Mutating a minibinder against a HigA family antidote

The target is a HigA family antidote protein from Pseudomonadota, the antitoxin half of a toxin-antitoxin addiction module. The site is mostly helical, with an acidic patch beside a run of hydrophobic side chains and some loop residues. No experiments were done, so all structures and binding effects here are computed predictions.

Target sequence: MNPIDGLRPVHPGEILCEDFLVPLGLSVNALAHALRVPATRLHEVVKERRAVTPDTALRLARYFGADAQSWLIFRPAST

Starting binder, 69 residues: PPNFDFNFEGLSKKEQVLKFFKKYREILKLSDKKERRENLIKLAEEFVKVAGKGARGFIYIVEAQLQAQ

Folding the sequences together gives this model.
């Protein structure tokens, strides 16, 4: 099922930074500016203090083109 | 054979990410569920070949979509 099963589990904030922001050359602040959300909100997601909210997921979907439901997978389970 | 160009070779990391999302959106426009699922899997497989560990978030996105269908 997971083709890279040998990798350690990672936090949603780490995935956002390493898999999306770093390759795109975007800082957290630059992404927050592009999404028109407060930078502190996005920093909290990256620091794993907050789940991705529905509003943030919608903005990410519009910016990157994936569905908002896809971005909600970065929410902590059962919190 | 594939209807989509999933070749990521020779692209910068930025171009790879942008191409992934472009193809992902194109696949979601397909009306046939079987074709969408097959192409989503193929997209993820081809992306992993070039992105390796950097593909984790993209695989999660594909898996979420497959479960939603």
């Amino acid at each position: 099922m997971n083709p890279i099963d040998g990798l350690r589990p990672v936090h949603p904030g780490e995935i956002l930074c390493e898999d999306f922001l770093v390759p795109l050359g975007l800082s957290v602040n630059a992404l927050a500016h592009a999404l028109r959300v407060p930078a502190t909100r996005l920093h909290e997601v990256v620091k794993e203090r907050r789940a991705v909210t529905p509003d943030t997921a919608l903005r990410l979907a519009r910016y990157f083109g994936a569905d908002a439901q896809s971005w909600l997978i970065f929410r902590p389970a059962s919190t | 054979p594939p209807n989509f160009d999933f070749n990521f070779e020779g692209l910068s990391k930025k171009e790879q990410v942008l191409k992934f999302f472009k193809k992902y959106r194109e696949i979601l426009k397909l009306s046939d569920k079987k074709e969408r699922r097959e192409n989503l899997i193929k997209l993820a497989e081809e992306f992993v070949k070039v992105a390796g560990k950097g593909a984790r978030g993209f695989i999660y996105i594909v898996e979420a979509q497959l479960q939603a269908q």

The binder's first helix lies against target F20, P23, L24 and the stretch from F64 to S70. Its third helix meets target I15, E18, D19, F20, S70 and I73. Each variant is built on the best design so far, called the reference, which at first is the starting binder. All mutations are in the binder.

We begin with F21->Y + Y60->E. Binder F21 packs against target F20, F64, A66 and W71, and Y60 against target I15 and I73. There is reason to expect that this pair makes binding far weaker. No reliable complex emerges. Both mutations bring polar groups to greasy surfaces, which could be costly, but their effects cannot be separated.

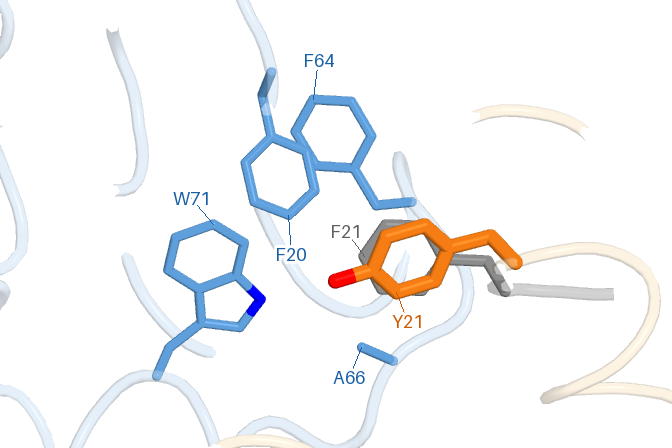
F21->Y beside target F20, F64, A66 and W71, with the old side chain gray, the new one orange and target residues blue. Here and below, any dashes link polar atoms that lie close in one sampled model; the description keeps to bonds found in a majority of the models.

Next is L28->D + I61->G + Q65->H. Binder I61 rests on target F20, S70 and W71, while L28 grazes target D67 and Q65 grazes target D67 and S70. What this variant does to predicted binding is reduce it sharply, and its placement is uncertain. Glycine removes a hydrophobic side chain and tends to loosen helices, and the new aspartate may repel target D67.

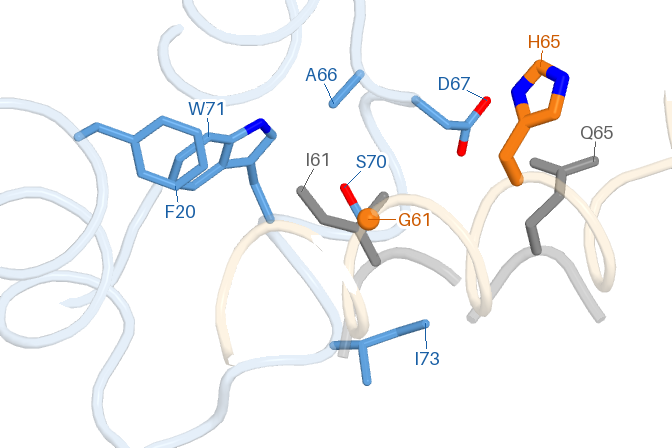
I61->G and Q65->H near target F20, D67, S70 and W71.

V17->I adds one carbon to a side chain that touches target P23 and L24. On a quick pass, it seems to hurt predicted binding. The model finds no dependable pose, so there are no contacts to explain why so modest a change matters.

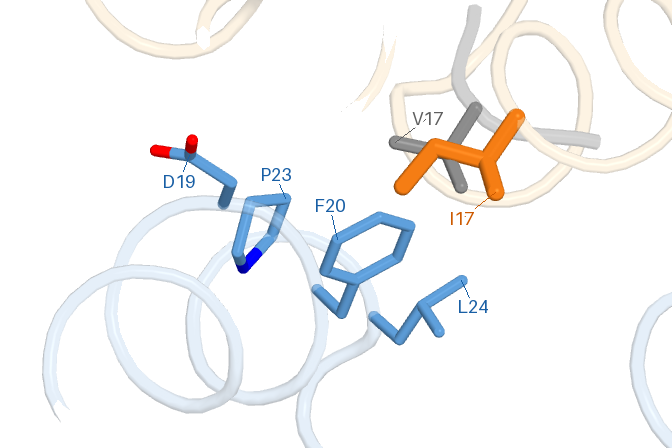
V17->I beside target P23 and L24.

In Y24->N + R25->L + Q65->D, binder Y24 starts out against target A66 and hydrogen bonded to target S70. R25 touches target G65, and Q65 brushes target D67 and S70. The prediction is that this variant binds worse. Its position on the target is unresolved. Asparagine may be too short to replace the tyrosine, and an acid near target D67 may be unwelcome.

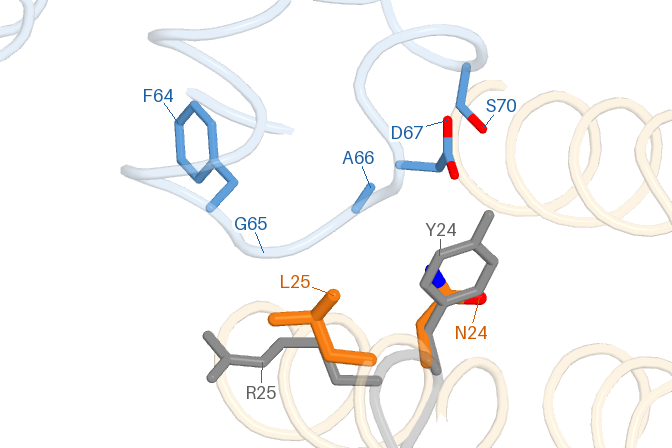
R25->L and Y24->N near target G65, A66 and S70.

V17->I + V48->R + F58->Y combines the valine on target P23 and L24 with V48, which has no lasting target contact, and F58, which lies on target D19 and F20. There is reason to expect binding to be about the same, so the reference stays. I17 keeps the valine's partners, R48 stays clear, and Y58 adds a hydrogen bond to the backbone of target D19. Binder I61 gains a backbone hydrogen bond to target S70, while binder L18 loses target L24. Isoleucine can evidently fit at 17, and gains may be offsetting losses.

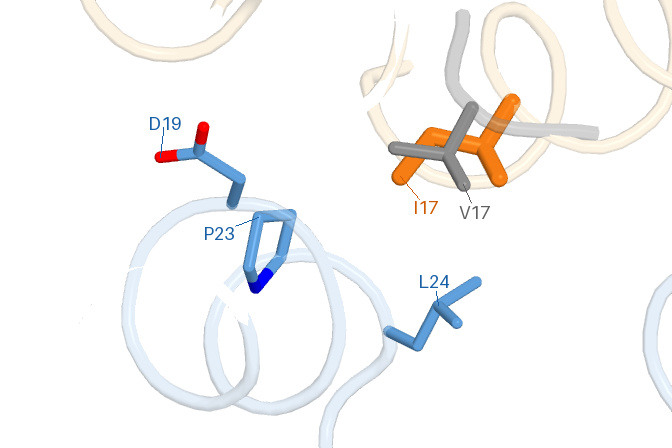
V17->I beside target D19, P23 and L24.

V17->I + F21->K + Q65->N changes that valine again, along with the ring on target F20, F64, A66 and W71 and the glutamine near target D67 and S70. This variant reduces predicted binding greatly and yields no trustworthy pose. Lysine is the natural suspect, since burying a charge among aromatic rings is expensive, though it is not tested alone.

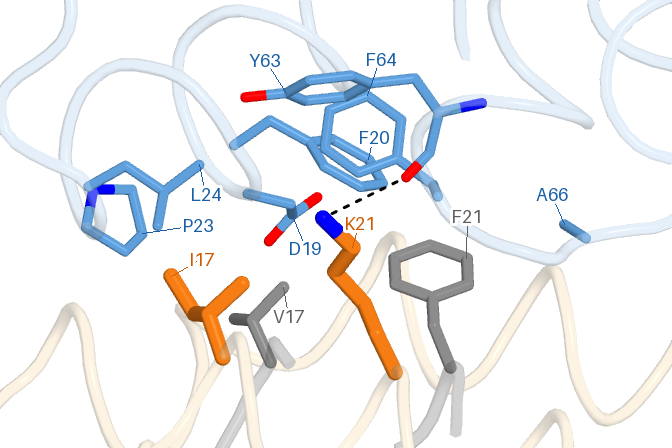
F21->K and V17->I near target F20, P23, L24 and F64.

In A51->V + F58->H + A68->K, only F58 has steady partners beforehand, target D19 and F20. These mutations seem to help binding in the model, and the variant becomes the reference. H58 keeps both partners, V51 stays off the target, and K68 forms a salt bridge with target D67. That charge pair is a plausible source of the gain, and histidine may suit a spot that is part acidic and part aromatic, but neither is isolated.

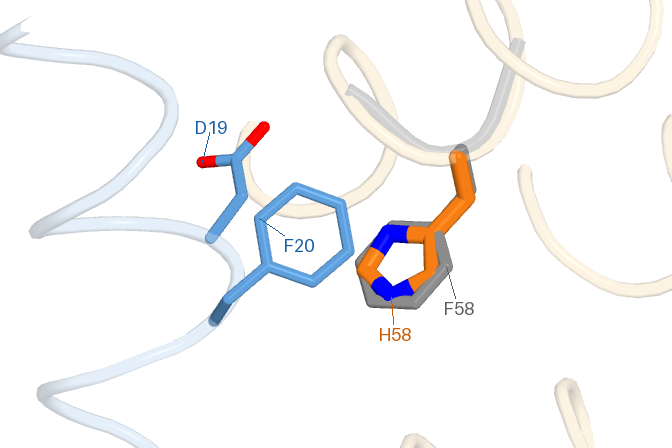
F58->H beside target D19 and F20, with the old binder laid onto the new pose.

K14->M + G54->S alters a lysine that lies on target L24 and a glycine that just reaches target D19. The variant is predicted to bind far worse, with no convincing complex. Glycine may be needed for a close approach or for the local backbone shape, but the lost lysine could matter too.

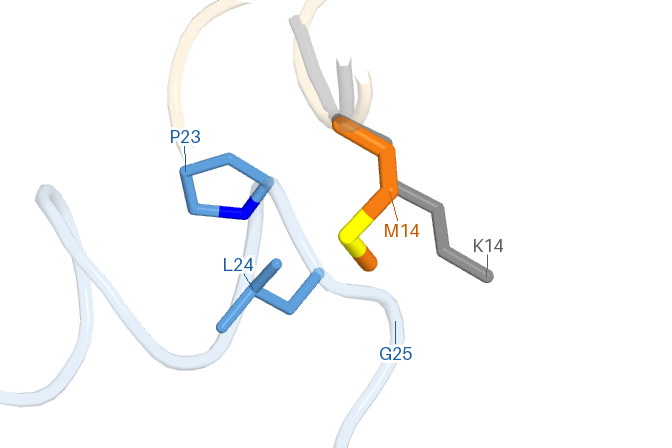
K14->M near target P23, L24 and G25, with the variant laid onto the earlier design's pose.

Now consider V17->I + G54->L + Y60->T. Binder V17 touches target P23 and L24, G54 skims target D19, and Y60 in this reference covers target L7, P9, I15 and I73. There is reason to expect much weaker binding. The model cannot place the binder with confidence. Replacing G54 again accompanies a large loss, perhaps through crowding, though the other mutations cloud that reading.

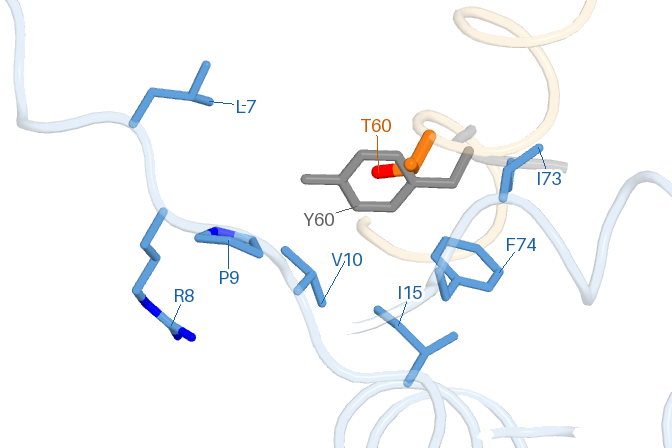
Y60->T near target L7, P9, I15 and I73.

K13->M changes a single lysine that leans on target P23. Its computed effect is to reduce binding. Methionine touches the same proline, so the contacts do not explain the loss. The positive charge may be useful near an acidic site.

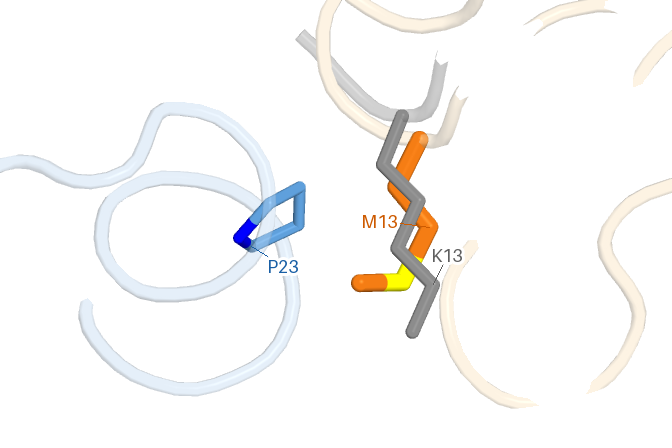
K13->M beside target P23.

F21->Y + K53->L + Y60->S replaces the ring on target F20, F64, A66 and W71, a lysine grazing target D19, and the ring on target L7, P9, I15 and I73. The variant seems to hurt predicted binding badly. Y21 keeps only target F20, S60 scarcely reaches target I73, and L53 still grazes target D19. Binder H58 gains a hydrogen bond to the backbone of target D19, which apparently cannot make up for packing lost on both helices.

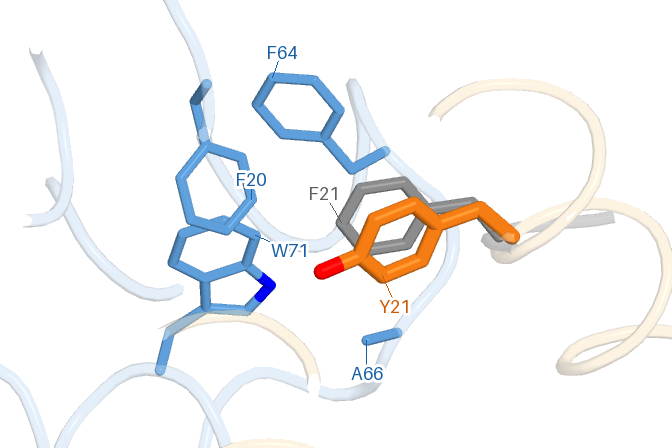
F21->Y beside target F20, F64, A66 and W71.

E63->K reverses the charge of a residue that packs against target L7. This variant is expected to bind worse. K63 makes no steady contact, binder Y60 trades target P9 for F74, and binder R56 ends up close to target R8. Lost packing and repulsion between the arginines could both contribute.

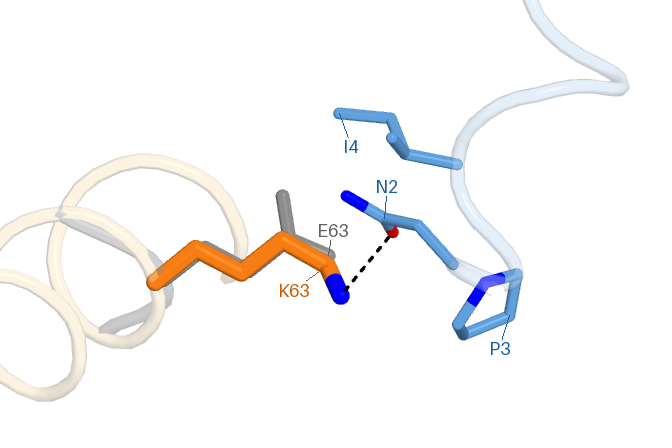
E63->K with target N2, P3 and I4, the old binder laid onto the new pose.

In G57->S + Y60->E, the glycine's backbone hydrogen bonds to target D19, and the tyrosine lies on target L7, P9, I15 and I73. There is reason to expect a large loss of binding. No credible pose is found. A side chain at 57 may obstruct the backbone's approach, and glutamate is a poor match for the hydrophobic surface facing 60.

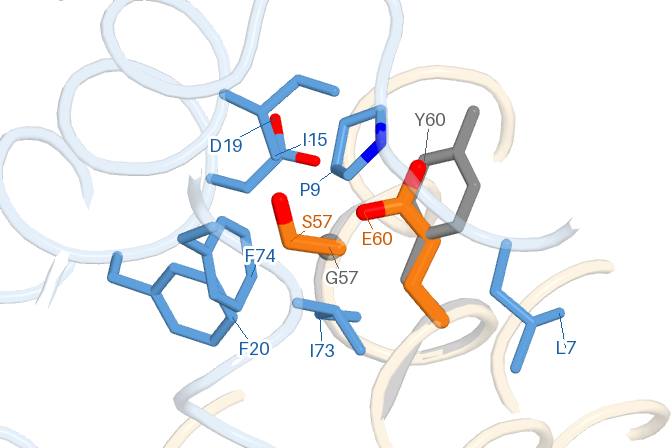
Y60->E and G57->S near target I15, D19, F20 and I73, with the variant laid onto the earlier design's pose.

G54->M + G57->V + H58->K changes three residues around target D19: G54 brushes it, G57 bonds to it through the backbone, and H58 packs on it and on target F20. Predicted binding falls steeply, and the complex is left undefined. Bulky replacements for both glycines probably hold the helix away from the target, whatever the lysine might offer the acid.

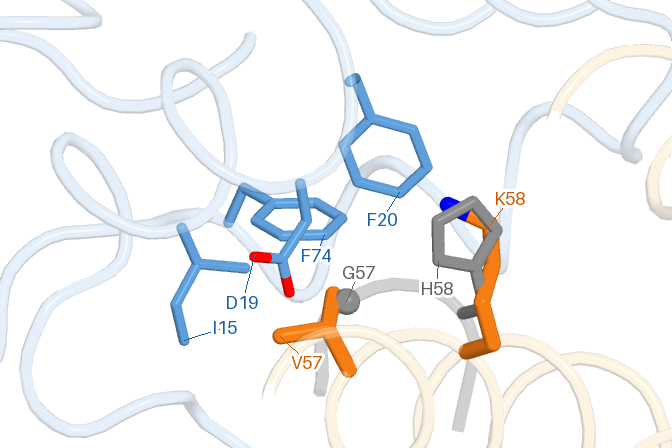
G57->V and H58->K near target D19 and F20, with the variant laid onto the earlier design's pose.

Y60->A removes the ring that covers target L7, P9, I15 and I73. It seems to help predicted binding, and this variant becomes the reference. A60 touches target F74, and the third helix gains packing, with binder R56 on target D19, I61 on target A66 and A64 on target Q69. On the first helix, F21 loses target A66 and W71, and Y24 loses target A66. Removing the ring may let the third helix settle differently. The earlier losses with glutamate, threonine and serine at 60 could reflect their polarity or the mutations that came with them.

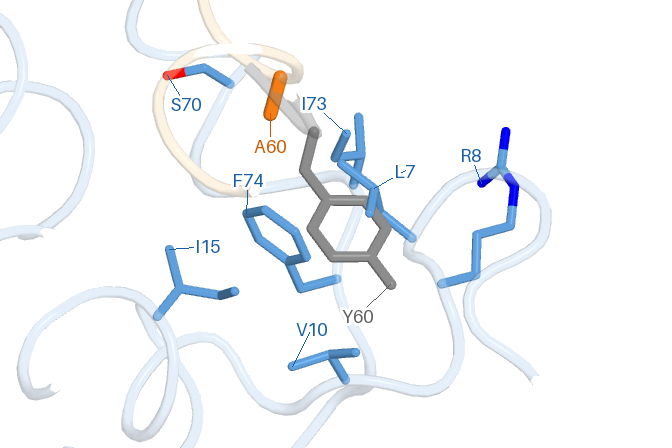
Y60->A near target L7, I15, I73 and F74.

K14->R + A64->S modifies the lysine on target L24 and the alanine on target Q69 and S70. The variant is predicted to bind far worse. R14 keeps target L24 and makes hydrogen bonds to the backbone of target P23 and L24, while S64 shifts to target I73. Binder Y24 regains target A66 and R25 bonds to the backbone of target F64, but K68 stops packing on target D67. The third helix may be less well seated, a cost the new hydrogen bonds do not seem to repay.

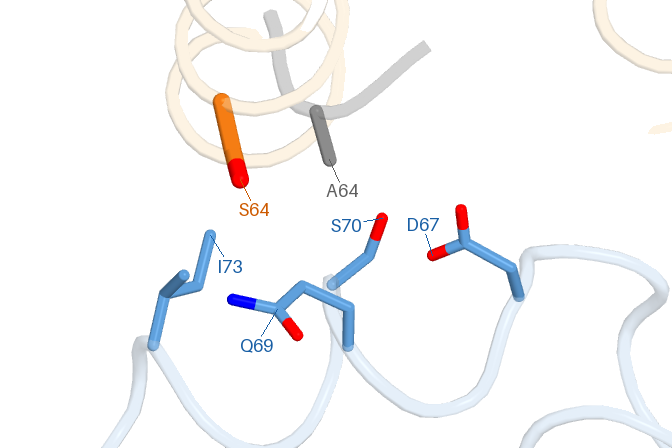
A64->S near target D67, Q69, S70 and I73.

R56->F replaces an arginine that forms salt bridges with target E14, E18 and D19, packs on target L7, I15 and D19, and bonds to D19 through its backbone. There is reason to expect this mutation to weaken binding greatly. F56 keeps the backbone bond and finds target I4 and V10, but the salt bridges vanish. Binder A64 also loses target Q69 and K68 its packing on target D67, while Y24 and R25 pick up target A66 and G65. The acidic patch most likely needs a positive partner.

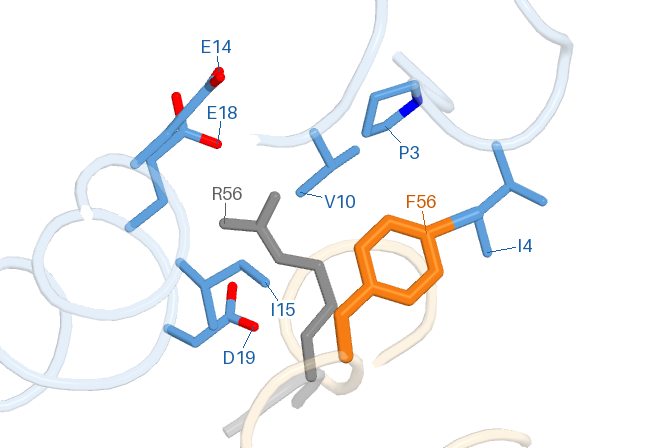
R56->F near target I4, V10, E14, E18 and D19.

In A64->T + Q67->A, the alanine sits on target Q69 and S70, and the glutamine has no steady target contact. What this variant does to predicted binding is improve it, making it the reference. T64 keeps both partners and adds target D67, A67 stays off the target, and binder I61 loses target S70. Threonine's methyl group may provide packing that serine cannot, and alanine may steady the helix, but neither mutation is tested alone.

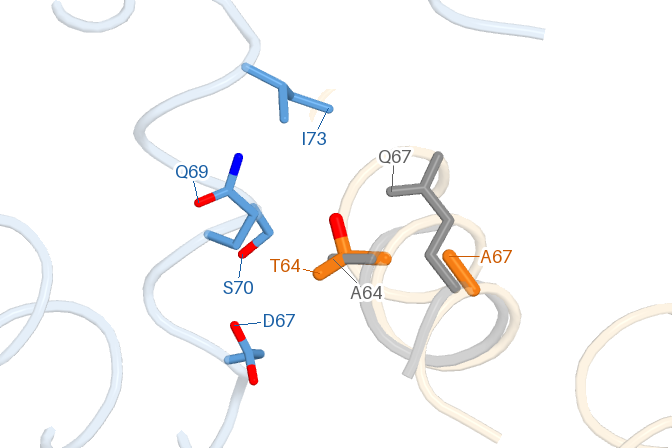
A64->T and Q67->A near target D67, Q69, S70 and I73.

That variant is the best overall and is predicted to bind far better than the start, with a confidently modelled interface. It carries A51->V + F58->H + Y60->A + A64->T + Q67->A + A68->K.

Final binder: PPNFDFNFEGLSKKEQVLKFFKKYREILKLSDKKERRENLIKLAEEFVKVVGKGARGHIAIVETQLAKQ

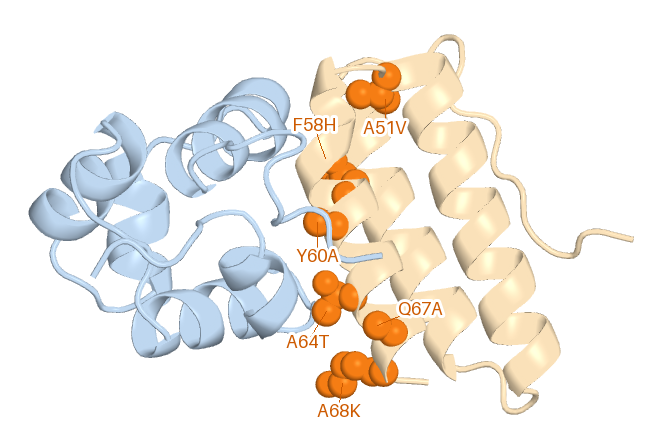
The final complex, with the target pale blue, the binder pale orange and side chains that differ from the start as orange spheres.

The predictions favor a binder whose third helix meets the target's acids with positive charges: R56 for target E14, E18 and D19, and probably K68 for target D67. Between them, they favor alanine over tyrosine at 60. The best design also has glycines at 54 and 57 by target D19, histidine at 58 on target D19 and F20, isoleucine at 61 on target F20 and A66, and threonine at 64 on target D67, Q69 and S70. On the first helix, they favor hydrophobic F21 against target F20 and F64, with V17, L18 and the lysines at 13 and 14 covering target P23 and L24.

The clearest mutations to avoid are those that lower predicted binding on their own: R56->F, E63->K, K13->M and, less consistently, V17->I. Polar or charged groups at 21 and 60, replacements for either glycine, and the loss of I61 also look unfavorable, although that evidence comes only from combined mutations.